# Designing a minibinder for a DUF1330 domain-containing protein

Target sequence: MDSDGPHYLLVSAKVSDRAKMGAYAKALADSGLYARHGGFYRFIGQPCADMESWDGSSIVCAEFPSRSAAEAFWHSAEYQNDIKPLRDGAGTFHVALFPAAPTKATVKA

Starting binder: NSEEQIEKDEALYKELSDDIIKKAKPYAEKIEIFEGENAGAIFYFRKGIIISIDFSEGIIIFRAPDPKELVAFQAQNAALQAALFETIFALQQ

The two are predicted to dock like this:
Amino acid sequence: MDSDGPHYLLVSAKVSDRAKMGAYAKALADSGLYARHGGFYRFIGQPCADMESWDGSSIVCAEFPSRSAAEAFWHSAEYQNDIKPLRDGAGTFHVALFPAAPTKATVKA
Amino acid sequence: NSEEQIEKDEALYKELSDDIIKKAKPYAEKIEIFEGENAGAIFYFRKGIIISIDFSEGIIIFRAPDPKELVAFQAQNAALQAALFETIFALQQ
Repeated sequence: MDSDGPHYLLVSAKVSDRAKMGAYAKALADSGLYARHGGFYRFIGQPCADMESWDGSSIVCAEFPSRSAAEAFWHSAEYQNDIKPLRDGAGTFHVALFPAAPTKATVKA
Repeated sequence: NSEEQIEKDEALYKELSDDIIKKAKPYAEKIEIFEGENAGAIFYFRKGIIISIDFSEGIIIFRAPDPKELVAFQAQNAALQAALFETIFALQQ
């Protein structure tokens, strides 16, 4: 039983090549890869307010049911070899994984 | 040059919103469209799934009472998801 709890895969993105980004988005959506790892988007886009010198990036917030699910998605051969390269040169991206529930909850509801 | 950019942005907004509406319409129970400075849309689907788009802010939010419903919905509606993704990054300046 995965006791890690949900995790957010957060992507900071500045897109400079919309066509490449579109091809990436279509390939990712068509692949079903998110769903196979239990992942889904919570939100995508710009902040509603710049609180302190926001750099203009959009955020993609995806949630996975566990750390291992998120890592399996990210490190999968399909994502790394077939999908992610479609966005090479499309912009500047920073990606990290964060726990959604950092408490010590180890019992599933 | 801001007037020319405004005209391009408005044309792009309409093209993208029409595409999203077309892709969402077979599944949506209700669609609310907002125009003007708060341009956007809210799509209501079965199982309490809601997709809201704010074209002026450039953000899409997905909500559902049960997160497993979002996993299934997004996988089963890949064309809509691709269109939503493309819309947000096309609106990024």

Every structure and binding outcome here comes from computation rather than experiment.

## I60Y and A90K

Problem: Could I60Y with A90K boost binding to the target?

Solution: No, predicted binding drops sharply. The backbones of binder Ile60 and Ala90 originally hydrogen-bond to target Ile44 and Arg18, respectively. The variant cannot be placed reliably, so the cause is unclear.

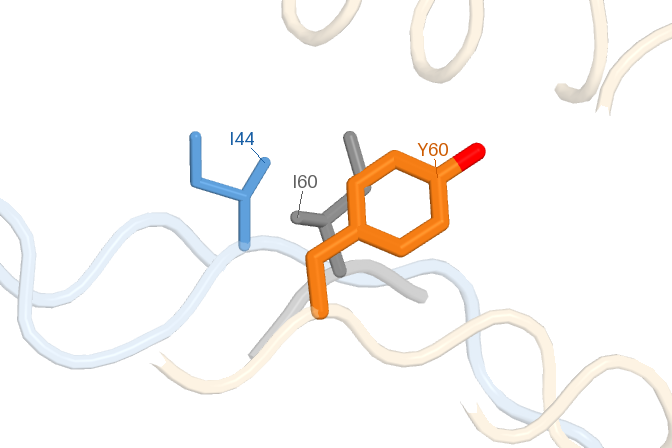
I60Y beside target Ile44, with the old side chain gray, the new one orange and target residues blue. The close-ups each come from a single predicted structure, whose polar contacts are dashed; the text counts only contacts that most of the models share.

## I60L and F85D

Problem: Describe the change in predicted affinity resulting from I60L and F85D.

Solution: Predicted affinity falls steeply. Binder Leu60 keeps the backbone bond to target Ile44. However, Phe85 packs against target Met21, Ala25, Tyr41 and Ile44, whereas Asp85 reaches only Ala25. A short, charged side chain probably suits this hydrophobic patch poorly.

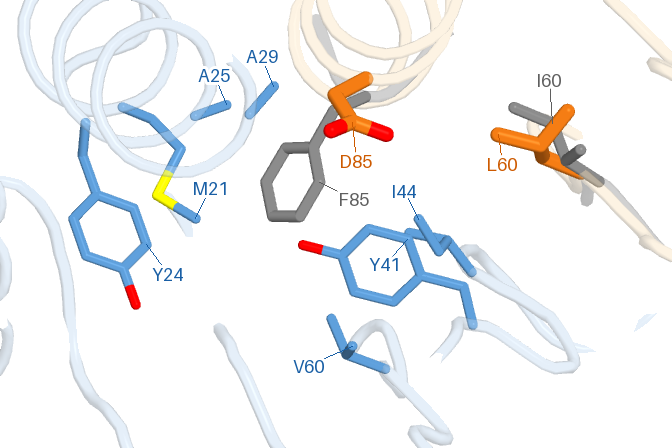
F85D and I60L with target Met21, Ala25, Tyr41 and Ile44.

## E57N and F89Y

Problem: Does the E57N/F89Y variant weaken or strengthen association with the target?

Solution: It strengthens the predicted association and becomes the working design. Binder Asn57 still touches target Cys48. Tyr89 keeps target Val15 and Met21 but trades Ala13, Ile44, Ser58 and Val60 for Arg18 and Gly22. Its hydroxyl may prefer this more polar setting, though neither substitution is tested alone.

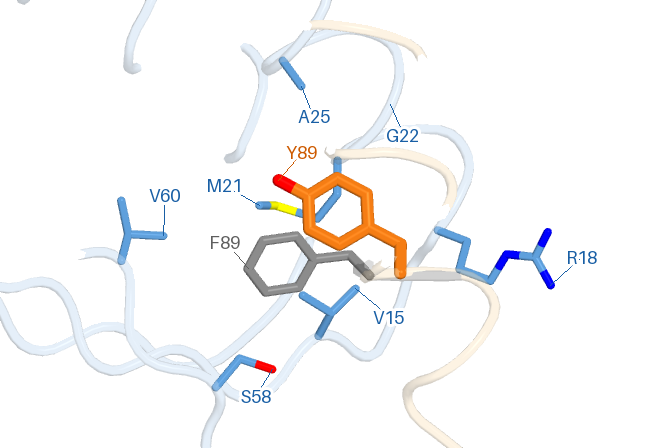
F89Y among target Val15, Arg18, Met21 and Gly22.

## G58A and I60R

Problem: Where does the G58A/I60R variant stand relative to the working design?

Solution: Far behind in predicted binding, with no dependable placement. Binder Gly58 and Ile60 pair backbone to backbone with target Gln46 and Ile44. Added bulk or charge may disturb that pairing.

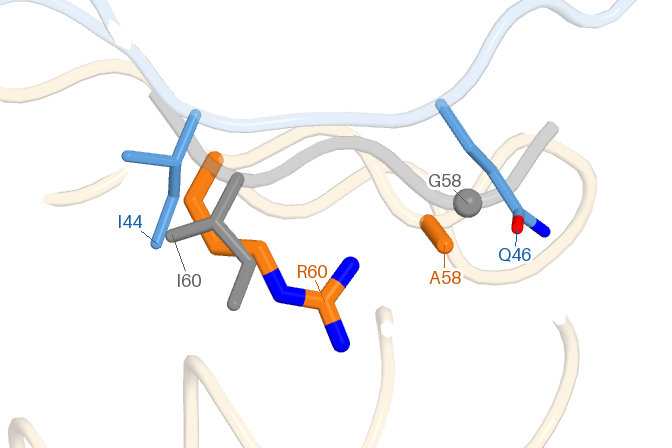
I60R and G58A with target Ile44 and Gln46.

## Q74L and Y89F

Problem: Is Q74L with Y89F an upgrade?

Solution: No, a large predicted downgrade. Binder Gln74 lies against target Phe40 and Tyr41 and hydrogen-bonds to the latter's backbone. Leucine's side chain cannot make that bond and only grazes both. Phe89 recovers its original contacts, but this reversal may also contribute to the loss.

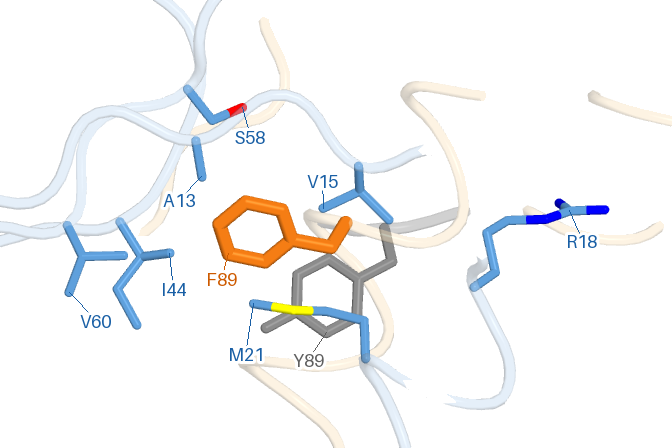
Y89F among target Ala13, Val15, Met21 and Ile44.

## V71K and Q74Y

Problem: Could V71K with Q74Y boost binding?

Solution: No, binding is predicted to suffer greatly, and no trustworthy complex emerges. Binder Val71 normally nestles against target Ala35, Gly38 and Phe40. Lysine may be too long and polar there, while Tyr74 may forfeit glutamine's hydrogen bond.

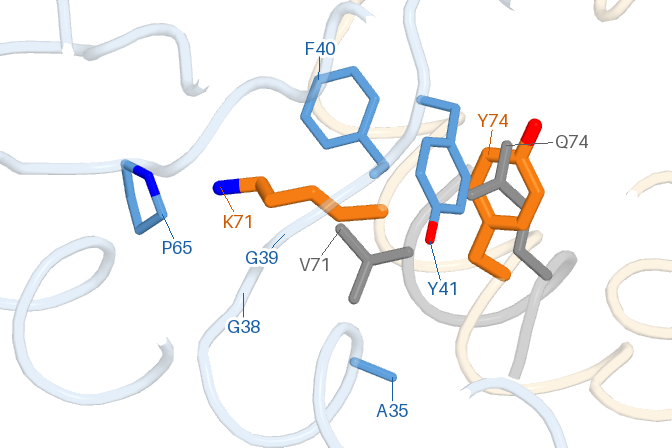
V71K and Q74Y with target Ala35, Gly38, Phe40 and Tyr41.

## Q74Y and Q92K

Problem: Describe how Q74Y and Q92K change predicted affinity.

Solution: Predicted affinity plunges, leaving the binding geometry uncertain. Binder Gln92 only skims the target beforehand, so suspicion falls on replacing the hydrogen-bonded Gln74, though Lys92 cannot be cleared.

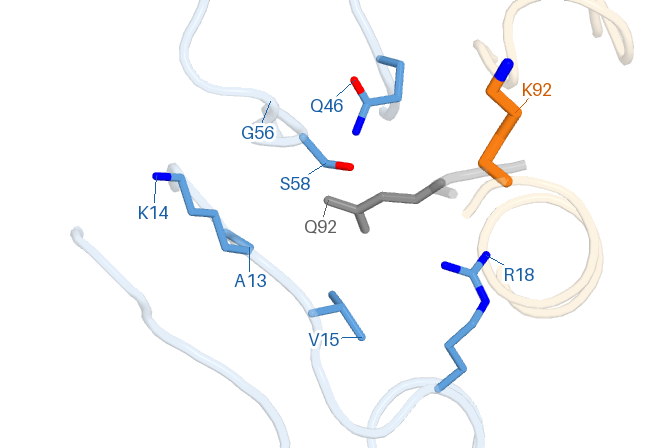
Q92K near target Ala13, Lys14, Val15 and Ser58.

## F34K and A78P

Problem: Does the F34K/A78P variant weaken or strengthen the association?

Solution: It strengthens the modelled association, and both substitutions join the working design. Binder position 34 has no persistent target contact either way, and Pro78 rests on target Ala29 as alanine does. Proline might stiffen the backbone near the start of its helix, but the contacts do not explain the gain.

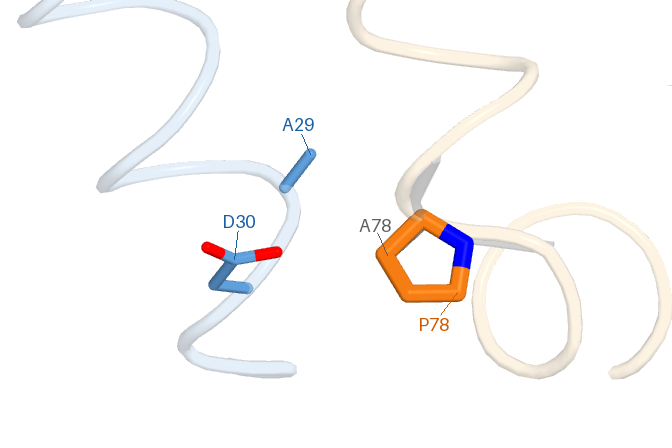
A78P beside target Ala29 and Asp30.

## N1M and G58K

Problem: Where does the N1M/G58K variant stand against the working design?

Solution: Behind it in predicted binding. Binder position 1 stays off the interface. Lys58 keeps the backbone bond to target Gln46 and adds packing there, but binder Ile60 loses its packing against target Ile44, and Tyr89 leaves target Gly22 and Ala25. The fit may shift unfavorably.

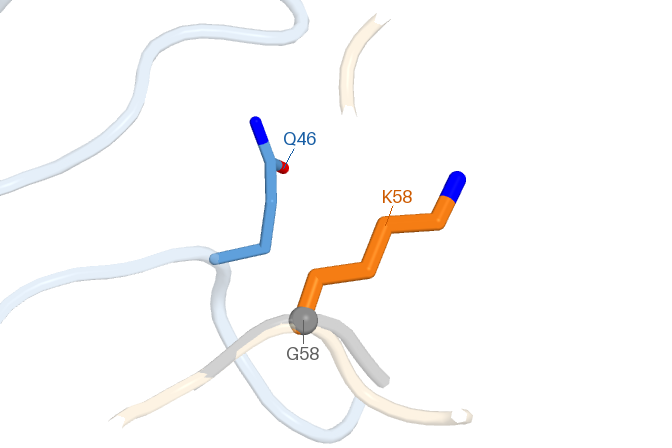
G58K beside target Gln46.

## G58K and F85A

Problem: Is G58K with F85A an upgrade?

Solution: No, a severe predicted downgrade. Binder Lys58 again meets target Gln46. Phe85 covers target Ala25, Tyr41 and Ile44, while Ala85 hardly reaches Ala25. Since the previous G58K variant suffers less, losing the ring probably adds to the damage.

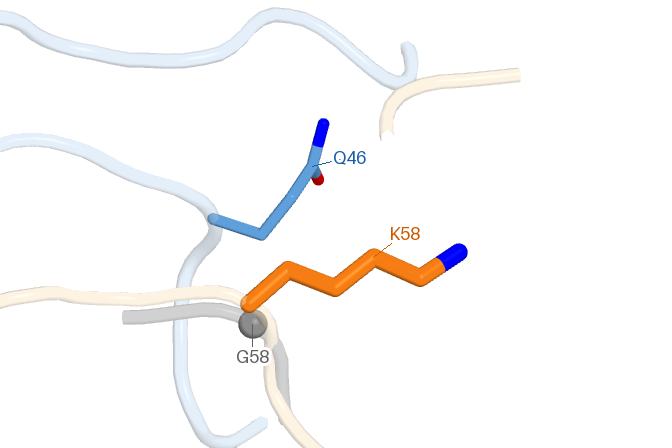
G58K with target Gln46.

## V71M and A82E

Problem: Could V71M with A82E boost binding?

Solution: No, expected binding is much weaker, although binder Glu82 adds a salt bridge to alanine's packing against target Lys26. Met71 keeps target Gly38 and Phe40 but loses Ala35, suggesting that compact valine fits better. Either substitution could be responsible.

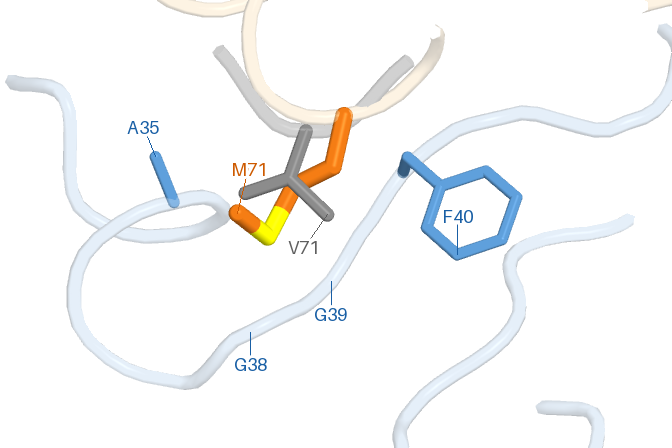
V71M with target Ala35, Gly38 and Phe40.

## I59M and F85Y

Problem: Describe the effect of I59M and F85Y on predicted affinity.

Solution: Predicted affinity falls a long way. Binder Met59 keeps target Gly45 and adds Phe43, but Tyr85 loses target Ile44, and binder Ile60 and Tyr89 also shed packing. The hydrophobic patch around position 85 may tolerate a hydroxyl poorly.

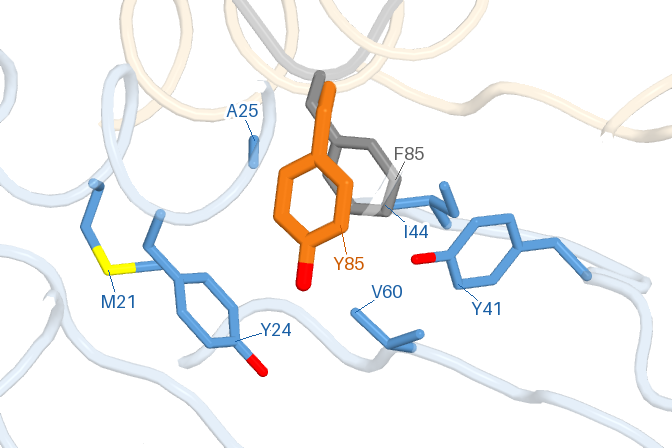
F85Y among target Ala25, Tyr41 and Ile44.

## I59V and Q74N

Problem: Does the I59V/Q74N variant weaken or strengthen the association?

Solution: It greatly weakens the computed association. Binder Val59 preserves the contact with target Gly45, but Asn74 loses the bond to target Tyr41's backbone and most of its packing. Asparagine carries glutamine's amide on a chain one carbon shorter, so reach appears to matter.

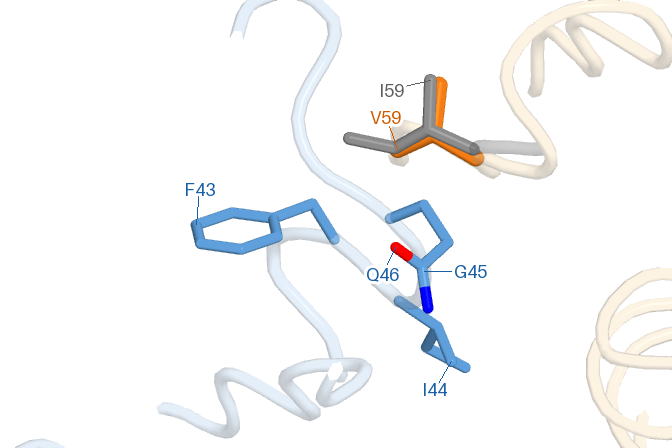
I59V beside target Phe43, Ile44, Gly45 and Gln46.

## N57S and A75Y

Problem: Where does the N57S/A75Y variant stand relative to the working design?

Solution: Far behind in the predictions, without a credible bound arrangement. Beforehand, binder Asn57 contacts target Cys48, and Ala75 just brushes target Ala35. Tyrosine might overcrowd that gap, but there are no reliable contacts to confirm it.

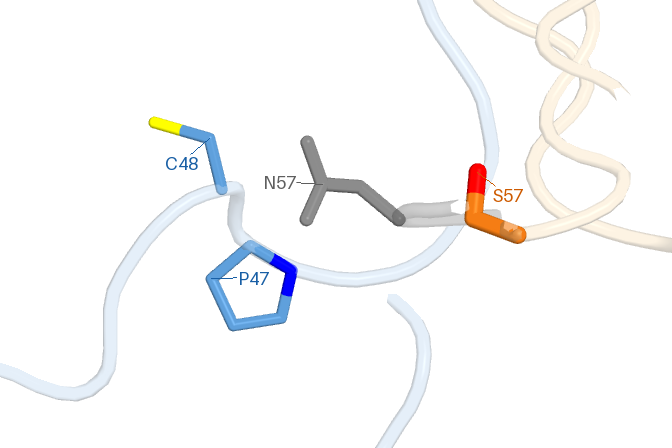
N57S near target Pro47 and Cys48, with the variant overlaid on the earlier design's pose.

## N57Q and V71W

Problem: Is N57Q with V71W an upgrade?

Solution: No, a major predicted downgrade. Binder Gln57 and Trp71 add hydrogen bonds to the backbones of target Gln46 and Ala35, respectively. Yet binder Ile60, Pro78 and Ile88 lose packing against target Ile44, Ala29 and Gly45. The larger side chains may gain local contacts at the expense of overall fit.

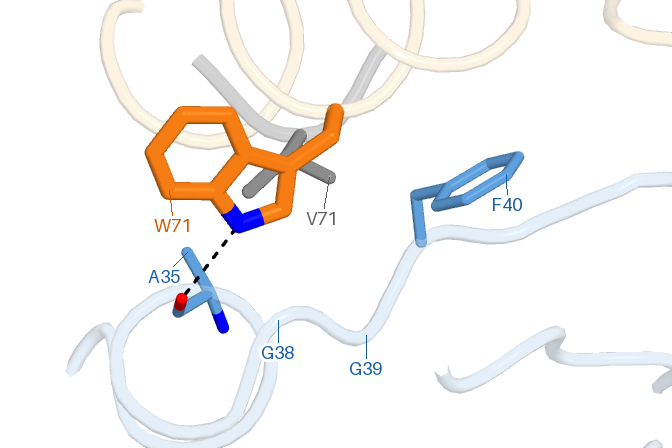
V71W with target Ala35, Gly38, Gly39 and Phe40.

## L70F and I88P

Problem: Could L70F with I88P boost binding?

Solution: No, predicted binding is far poorer, and the binder's placement is unresolved. Binder Leu70 ordinarily leans on target Phe40, and Ile88 on target Ile44 and Gly45. Proline this late in a helix probably distorts it, and Phe70 may add crowding.

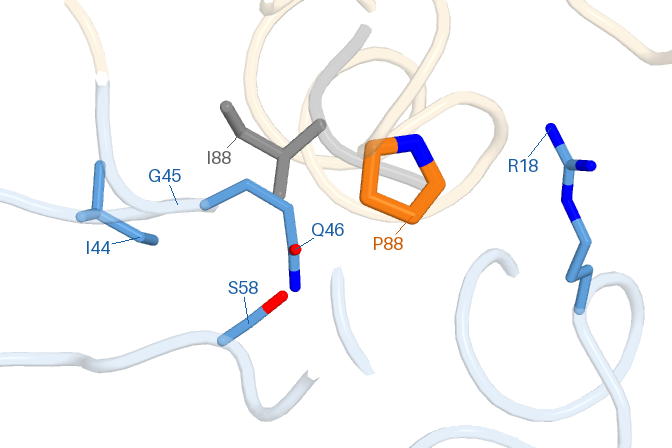
I88P near target Ile44, Gly45 and Gln46.

## G40A and E86D

Problem: Describe the change in predicted affinity resulting from G40A and E86D.

Solution: Predicted affinity rises, and both enter the working design. Binder Glu86 scarcely meets target Gly22, whereas the shorter Asp86 forms a salt bridge with target Arg18, which binder Ala90 now also contacts. That pairing plausibly helps, although binder Ala40, off the interface, could contribute by stabilizing its strand.

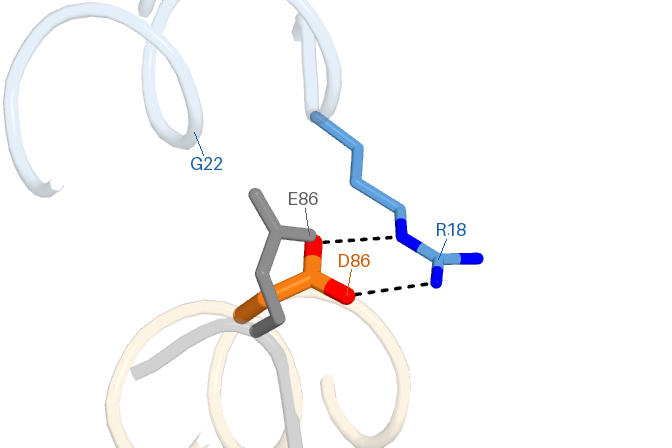
E86D with target Arg18 and Gly22.

## G58Y and Q92F

Problem: Does the G58Y/Q92F variant weaken or strengthen the association?

Solution: It sharply weakens the predicted association. Binder Tyr58 retains the backbone bond to target Gln46. However, Gln92 by now hydrogen-bonds to the backbones of target Ala13 and Val15, which a phenylalanine ring cannot do. Binder Asp86's salt bridge also disappears, and both losses may matter.

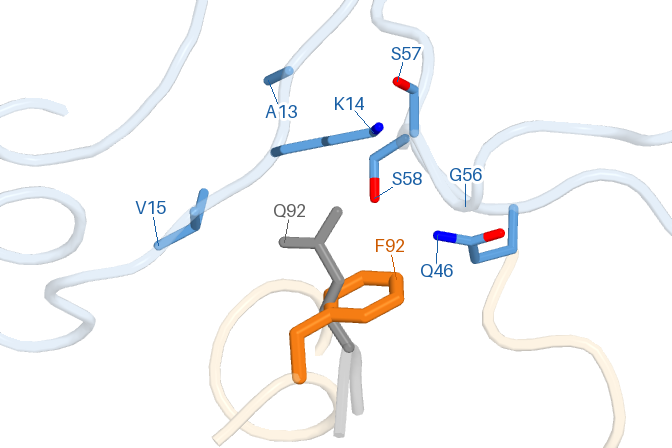
Q92F near target Ala13, Val15, Gln46 and Ser58.

## The resulting design

The best design carries F34K, G40A, E57N, A78P, E86D and F89Y. Its interface is confidently modelled, and it is predicted to bind far better than the starting binder.

Final sequence: NSEEQIEKDEALYKELSDDIIKKAKPYAEKIEIKEGENAAAIFYFRKGIIISIDFSNGIIIFRAPDPKELVAFQAQNPALQAALFDTIYALQQ

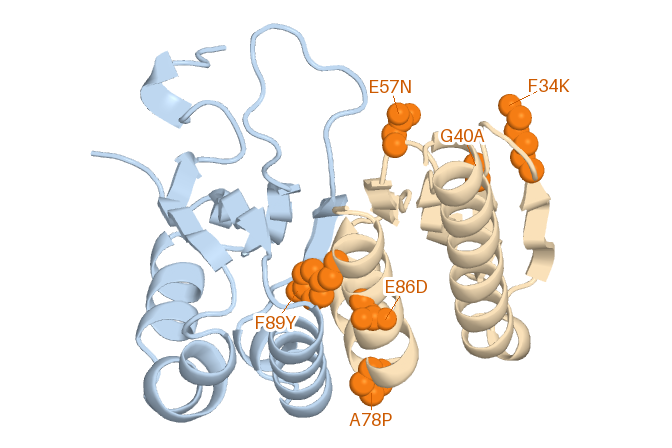
The final complex, with the target pale blue, the binder pale orange and side chains that differ from the start as orange spheres.

## What this target wants

The predictions favor a binder strand whose Gly58, Ile60 and Phe62 pair with the backbones of target Gln46, Ile44 and Arg42. In the binder's helices, they favor compact Val71 against target Phe40, Gln74 reaching target Tyr41's backbone, and nonpolar Phe85 and Ile88 over target Ile44. Binder Pro78, Tyr89 beside target Met21, and Asp86 facing target Arg18 all accompany predicted gains, while polar Gln92 adds bonds to the target backbone.

Because substitutions come in pairs, individual preferences remain inferences. Still, the predictions argue against enlarging binder positions 58 and 71, replacing Gln74 or Phe85, or putting proline at 88. They also caution against trusting a new hydrogen bond or salt bridge when existing packing is lost along the way.